# Antibody variants against a Pseudomonas DUF3077 domain-containing protein

The surface covered by this antibody Fv lay across the helices of its target, a DUF3077 domain-containing protein from Pseudomonas. It mixed exposed hydrophobic side chains with polar and acidic ones. All structures here were computed, and each reported effect reflects a model's assessment of the interface, not a measurement.

Target sequence: MIKPSPNPPAPESEENTGTPHRPCPIFTIRPDVDSETLLVHAYETLASANVMATELSSILTGPTCNLTLGIQQMIVLAQLSVNRVLDQLDSPQ

Starting binder: VH: QITLKESGPTLVKPTQTLTLTCTFSGFSLGDGVRSISWIRQPPGKALEWLASILGLDQKQYNPSLKSRLTVTKDTSKNQVVLTMTNMDPVDTATYYCARQGSTYYAYWGQGTLVTVSS VL: DIQMTQSPSSLSTSVGDRVTITCRASQDLFNYLAWYQQKPGKAPKLLIYDADSLASGVASRFSGSGSGTDFTFTISSLQPEDVATYFCQQMVYGPPTFGQGTKLEIK

A model of the two together, with the target as the first chain:
Amino acid sequence: MIKPSPNPPAPESEENTGTPHRPCPIFTIRPDVDSETLLVHAYETLASANVMATELSSILTGPTCNLTLGIQQMIVLAQLSVNRVLDQLDSPQ
Amino acid sequence: QITLKESGPTLVKPTQTLTLTCTFSGFSLGDGVRSISWIRQPPGKALEWLASILGLDQKQYNPSLKSRLTVTKDTSKNQVVLTMTNMDPVDTATYYCARQGSTYYAYWGQGTLVTVSS
Amino acid sequence: DIQMTQSPSSLSTSVGDRVTITCRASQDLFNYLAWYQQKPGKAPKLLIYDADSLASGVASRFSGSGSGTDFTFTISSLQPEDVATYFCQQMVYGPPTFGQGTKLEIK
């Protein structure tokens, strides 16, 4: 009498099918870095992008210049938001 | 108390390289400082931004002067150093270092006048 | 490039007078404009940030207003120690740029 075989192989679970993003295994944010330090890093990235957009727009014309200026405005809005949070974290009461 | 002070030569000949040092105390670059910047002012004229160094060692330079400028830091000495090559009499100015907090400069060094002449 | 245009370029007036200086930017700065005082032979001193916020230790006779592209700096009652050059500054777009300055003198 053959032992009952185990249940048919379960279909491999559809793990992570509803998860569009996975962290890069080589690059991640250290879990011990506080919020202020993360925001300073974000500020510096946005500040550098802001200056690069200024330099690029100075050599472009027409639609590509307009696109660059539009991108710069999005960078500026993000940079100003990060600055606002940093100012609130540094304000003594 | 937060302080910054510029040091270096006050007289430079045309074509020479200027090296200025900003020595600061009362903070470190990791203390939420957005940047330390070099800003100059020719006599009777407007302030002109030259260069900035950010806490992640990112560097920004005035595009019209970029080929002549280098900014570095020495964390062990609390110093930021500006080097400007090929000096010309039009570069005669008071040179400041300043600390950026948010969207402004709240802390300035006293400035050092650099005269470029034969 | 952000153009920062101040008016007037110079002003001579009397102690006790109200002083008004304007700064116009070529792009929308929202409220992120700073005003500085620079006395002869001295480094700039921050007076106003975020268009209308008084910096720490600055006398209440100094004030600022405006948003967008048009900003105003006011001294409510001019004092002798207010002889200086005043200028605006932006750091919203690209690297910082400064106004050309307004030289304030007492008659």

Numbering is sequential along each chain, rather than by an antibody scheme, and binder residues are marked VH or VL. Each variant was compared with the parent sequence, meaning the best design at that point.

## VH Leu54 to Lys

VH Leu54, in CDR-H2, rested against target Glu44. The prediction for lysine here was a large setback. The variant could not be placed confidently on the target. Although lysine might have paired with the glutamate, the position probably needed a broader nonpolar surface.

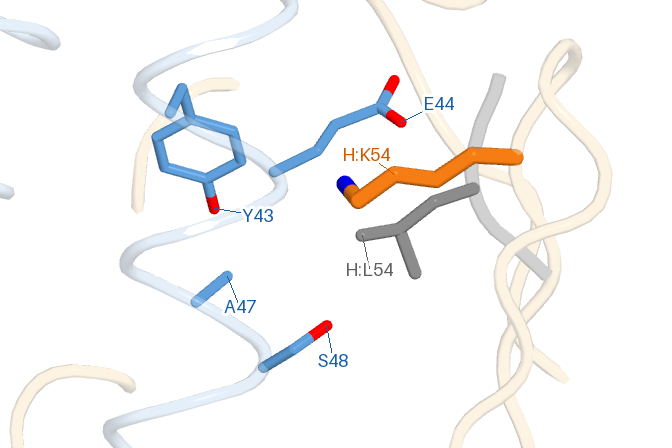
VH Leu54 (gray) to Lys (orange), overlaid on the parent pose, with target Tyr43, Glu44, Ala47 and Ser48 in blue. Each close-up shows one of several predicted models, with close polar atoms joined by dashes; the description keeps to bonds found in a majority of the models.

## VH Ser102 to Trp

VH Ser102, in CDR-H3, hydrogen-bonded to target Asp87. Tryptophan brought essentially no predicted change from the parent sequence and was not kept. It lay against target Leu80, Asn83, Arg84 and Asp87, and its backbone bonded to Asn83. The added packing may have only offset the lost bond.

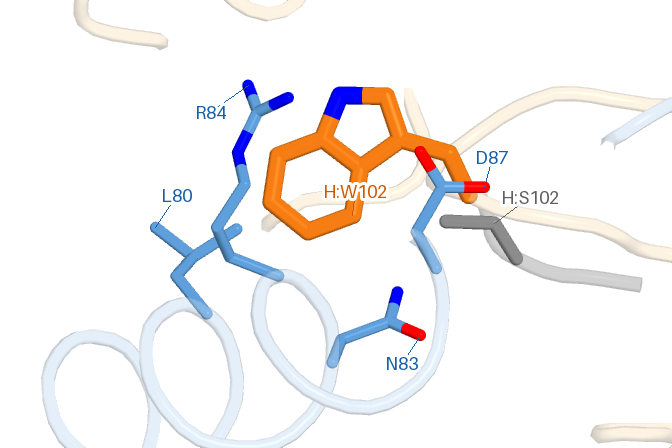
VH Ser102 to Trp, with target Leu80, Asn83, Arg84 and Asp87.

## VL Val92 to Asn

VL Val92, in CDR-L3, made a backbone hydrogen bond to target Asn50. The sequence containing asparagine was predicted to bind far more loosely, and it yielded no reliable complex. A backbone contact does not explain this, though the branched valine may have helped shape the loop.

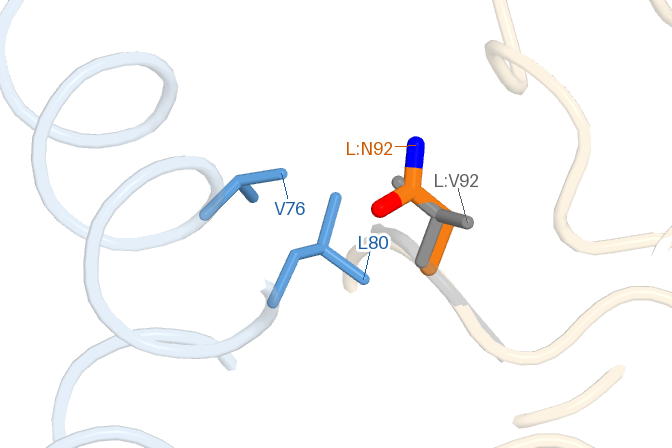
VL Val92 to Asn, overlaid on the parent pose, with target Val76 and Leu80.

## VL Tyr93 to Ser

VL Tyr93, also in CDR-L3, lay against target Gln72 and Val76. Serine greatly weakened modelled binding and left the binder's placement uncertain. So small a side chain probably could not cover the patch that the aromatic ring had occupied.

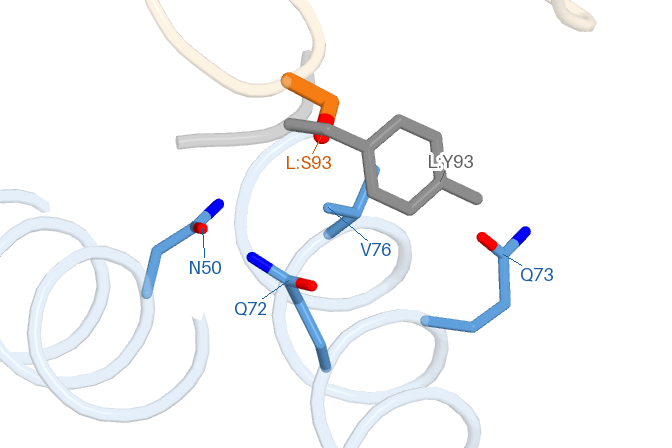
VL Tyr93 to Ser, with target Asn50, Gln72, Gln73 and Val76.

## VH Leu54 to Tyr

This edit put an aromatic ring where VH Leu54 met target Glu44. Once tyrosine was introduced, the predicted interaction strengthened, and the variant became the parent sequence.

Tyrosine touched target Tyr43 as well as Glu44. Elsewhere, VH Arg34 gained a salt bridge to target Asp90, and VH Gln60 settled against target Ala47 and Ser48. The broad, uncharged ring probably seated the heavy chain better on the helix.

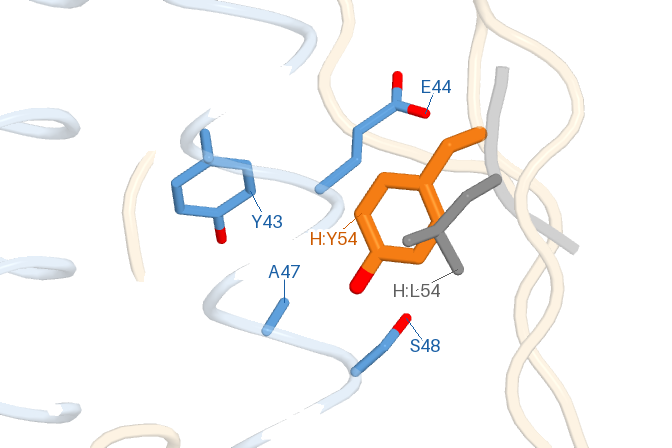
VH Leu54 to Tyr, with target Tyr43, Glu44, Ala47 and Ser48.

## VH Ser102 to His

VH Ser102 now hydrogen-bonded to target Asn83 and Asp87. Per the model, histidine impaired recognition, so serine stayed. Histidine touched target Asn83 and bonded to it through the backbone, but the bond to Asp87 disappeared. VH Arg34 also lost its salt bridge to that aspartate, suggesting that the ring disturbed a shared polar network.

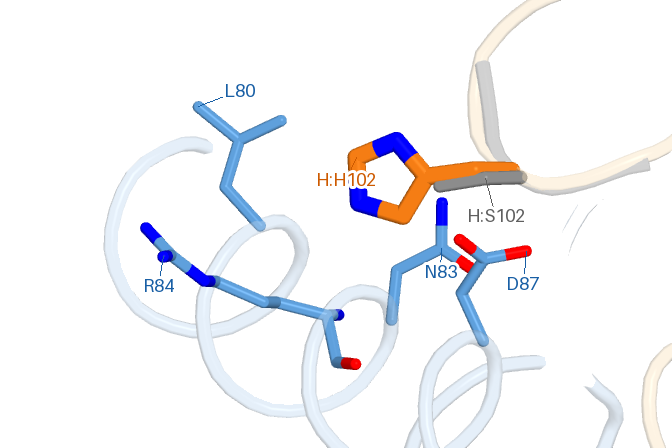
VH Ser102 to His, with the parent overlaid on the variant pose beside target Leu80, Asn83, Arg84 and Asp87.

## VH Gln58 to Tyr

VH Gln58, in CDR-H2, touched target Glu44 and hydrogen-bonded to Ser48. The computed result for tyrosine was a setback. It contacted target Glu44 and Thr45, bonding to Thr45 instead of Ser48, while VH Leu56 lost touch with target Val40. Accommodating the ring may have shifted the loop.

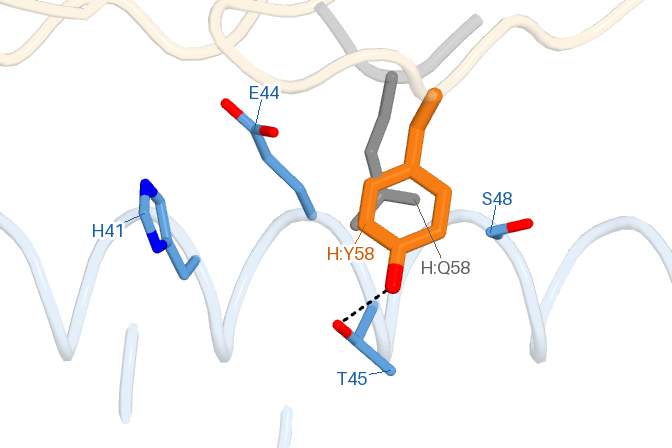
VH Gln58 to Tyr, with target His41, Glu44, Thr45 and Ser48.

## VH Gln100 to Asn

VH Gln100, in CDR-H3, hydrogen-bonded to target Tyr43. Asparagine produced a large predicted regression from the parent sequence, with no dependable binding geometry. It carries the same amide on a side chain one carbon shorter, so reach was probably what mattered.

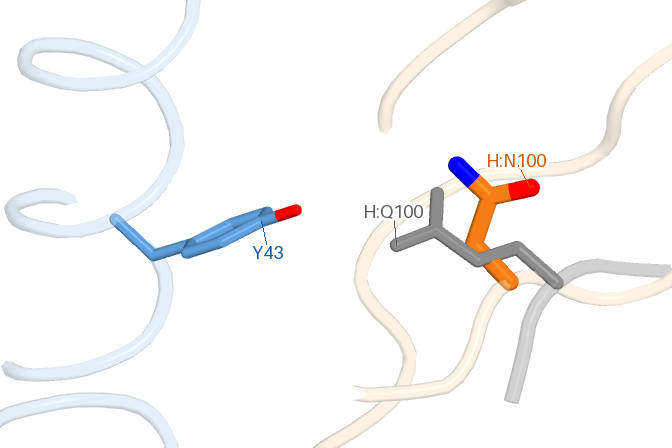
VH Gln100 to Asn, with target Tyr43.

## VH Ser102 to Lys

This edit placed a positive charge where VH Ser102 bonded to target Asn83 and Asp87. The sequence containing lysine was predicted to bind more loosely.

Lysine formed a salt bridge with target Asp87, touched Asn83 and made a backbone hydrogen bond to Tyr43. However, VH Arg34 lost its bridge to target Asp90. The new charge may have competed with the arginine already serving this acidic patch.

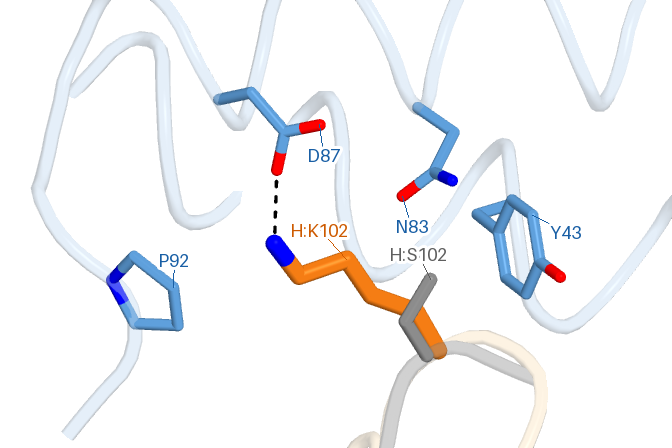
VH Ser102 to Lys, with the parent overlaid on the variant pose beside target Tyr43, Asn83, Asp87 and Pro92.

## VH Leu56 to Lys

VH Leu56, in CDR-H2, nestled against target Val40, His41 and Glu44, with a backbone hydrogen bond to Glu44. Lysine sharply weakened predicted binding. It only grazed target Thr37, His41 and Glu44, and the backbone bond was gone. A flexible, charged chain was apparently a poor substitute for close packing, even beside a glutamate.

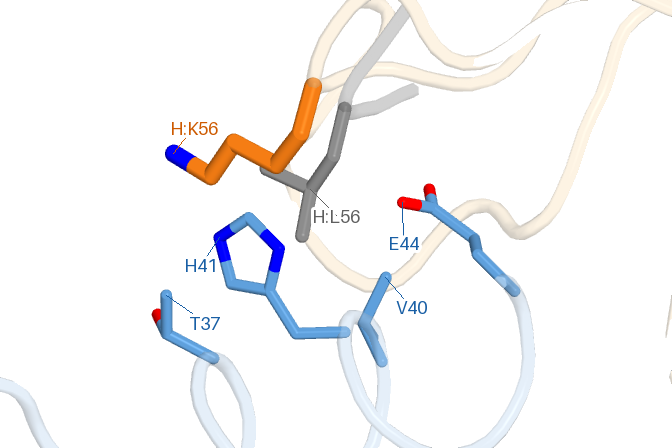
VH Leu56 to Lys, with target Thr37, Val40, His41 and Glu44.

## VH Gln60 to Leu

VH Gln60, in CDR-H2, touched target Ala47, Ser48 and Val51 and hydrogen-bonded to the Ala47 backbone. With leucine in place, the modelled interaction strengthened, and the edit was carried forward.

Leucine gave up the bond but stayed against target Ala47 and Ser48, and VH Gln58 gained packing against that serine. A shorter side chain may have fitted more comfortably over these small residues.

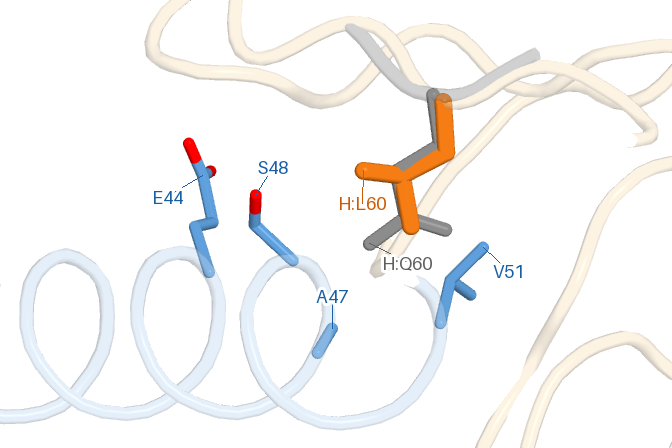
VH Gln60 to Leu, with target Glu44, Ala47, Ser48 and Val51.

## VH Arg34 to Gln

VH Arg34, in CDR-H1, touched target Tyr43 and Leu86, hydrogen-bonded to Asn83 and formed salt bridges with Asp87 and Asp90. According to the model, glutamine severely impaired recognition. No trustworthy arrangement of the complex emerged. Shorter and neutral, glutamine cannot form those salt bridges, which probably anchored the binder.

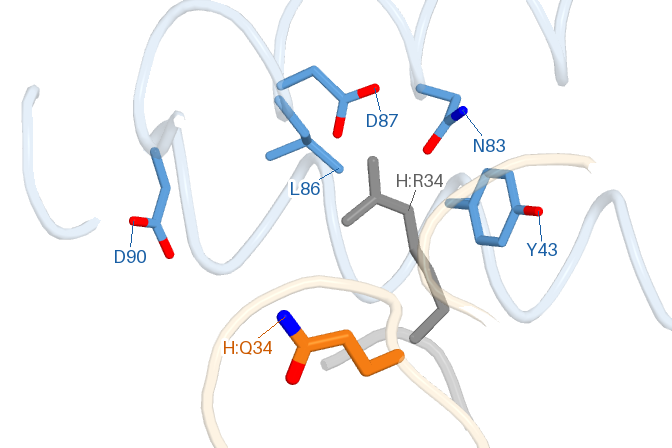
VH Arg34 to Gln, with target Tyr43, Asn83, Leu86, Asp87 and Asp90.

## VH Leu60 to Phe

VH Leu60 sat against target Ala47 and Ser48. Phenylalanine amounted to a large predicted setback. The ring kept those contacts and reached target Val51, but VH Gln58 came away from target Ser48, and framework VH Lys66 lost its salt bridge to target Glu55. The extra bulk probably wedged neighbouring contacts apart.

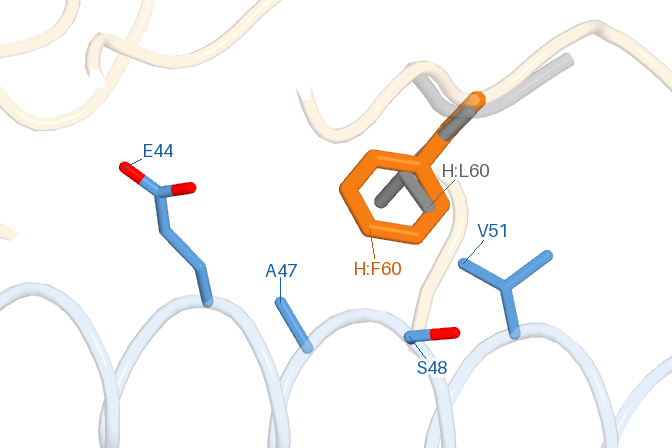
VH Leu60 to Phe, with target Glu44, Ala47, Ser48 and Val51.

## VH Gly55 to Leu

VH Gly55, in CDR-H2, offered a backbone hydrogen bond to target Glu44. Leucine was a predicted improvement on the parent sequence and was retained.

The backbone bond survived, the new side chain reached target Val40, and VH Tyr54 gained contact with target Ala47. Leucine likely helped by covering hydrophobic surface that glycine could not.

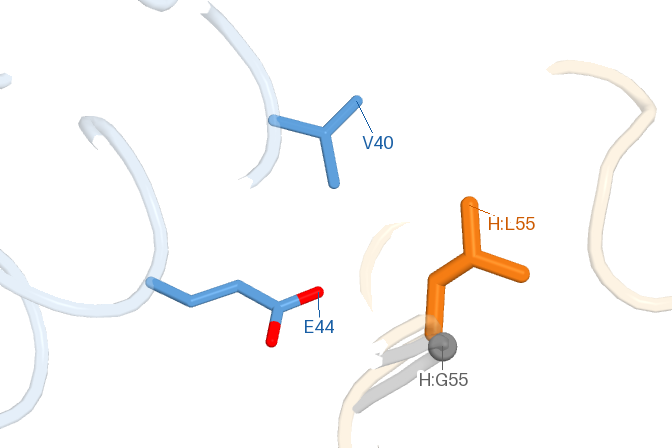
VH Gly55 to Leu, with target Val40 and Glu44.

## VH Leu60 to Asn

In the updated parent sequence, VH Leu60 touched target Ala47, Ser48 and Val51. The sequence containing asparagine was predicted to bind about as tightly, and leucine stayed. Asparagine contacted target Ser48 and Val51 and hydrogen-bonded to Ser48. Since it resembles leucine in shape, size seemed to matter more here than hydrophobicity.

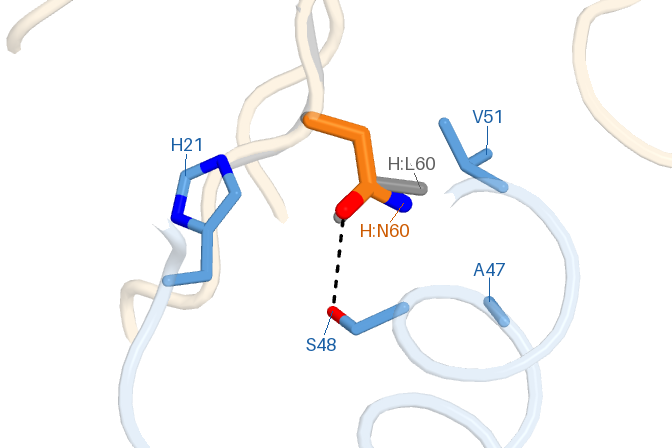
VH Leu60 to Asn, with the parent overlaid on the variant pose beside target His21, Ala47, Ser48 and Val51.

## VH Leu56 to His

VH Leu56 still lay against target Val40, His41 and Glu44. Histidine left computed binding roughly unchanged and was not adopted.

It preserved those contacts and the backbone bond, adding hydrogen bonds to target His41 and Glu44. Meanwhile VH Tyr54 parted from target Ala47, and VH Leu55 from target Val40. The gains and losses plausibly cancelled.

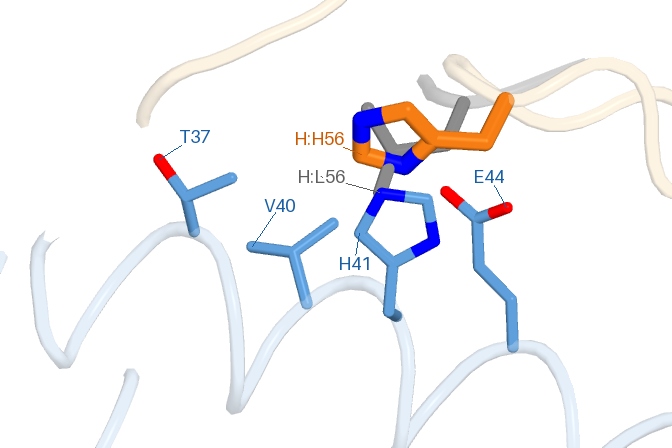
VH Leu56 to His, with target Thr37, Val40, His41 and Glu44.

## VH Gln58 to Asn

VH Gln58 now rested against target Glu44 and Ser48. After asparagine was introduced, the predicted interaction persisted much as before, and glutamine was kept. Asparagine lost target Ser48 but still touched Glu44 and gained a hydrogen bond to it, apparently an even trade.

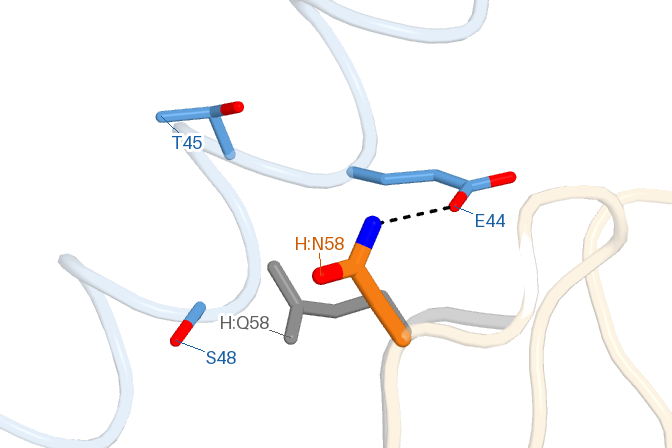
VH Gln58 to Asn, with target Glu44, Thr45 and Ser48.

## VH Leu54 to Tyr, Gly55 to Leu and Gln60 to Leu together

The best design carried these three CDR-H2 edits. It ranked far above the starting binder, with a confidently predicted interface.

Its sequence: VH: QITLKESGPTLVKPTQTLTLTCTFSGFSLGDGVRSISWIRQPPGKALEWLASIYLLDQKLYNPSLKSRLTVTKDTSKNQVVLTMTNMDPVDTATYYCARQGSTYYAYWGQGTLVTVSS VL: DIQMTQSPSSLSTSVGDRVTITCRASQDLFNYLAWYQQKPGKAPKLLIYDADSLASGVASRFSGSGSGTDFTFTISSLQPEDVATYFCQQMVYGPPTFGQGTKLEIK

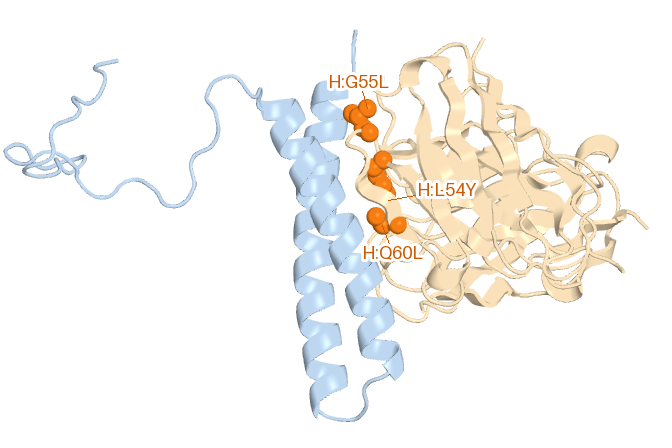
The whole complex, with the target pale blue, the binder pale orange, and VH Tyr54, Leu55 and Leu60 as orange spheres.

The predictions favored keeping a long, positive side chain at VH Arg34 for target Asp87 and Asp90, a full-length amide at VH Gln100 for target Tyr43, and an aromatic ring at VL Tyr93 over target Gln72 and Val76, with VL Val92 beside it. Each of these preferences rested on a single substitution.

Along the target helix from Val40 to Val51, they favored uncharged packing: tyrosine at VH 54, leucine at VH 55, and leucine or histidine at VH 56, with the backbone bonds to target Glu44 intact. Moderate size suited the rest of the loop, with glutamine or asparagine at VH 58 and leucine or asparagine at VH 60. Serine sufficed at VH 102, where tryptophan offered no advantage in the starting binder.

The predictions argued against aromatic rings at VH 58 and 60, histidine at VH 102, and lysine at VH 54, 56 or 102, however inviting the nearby acidic residues looked.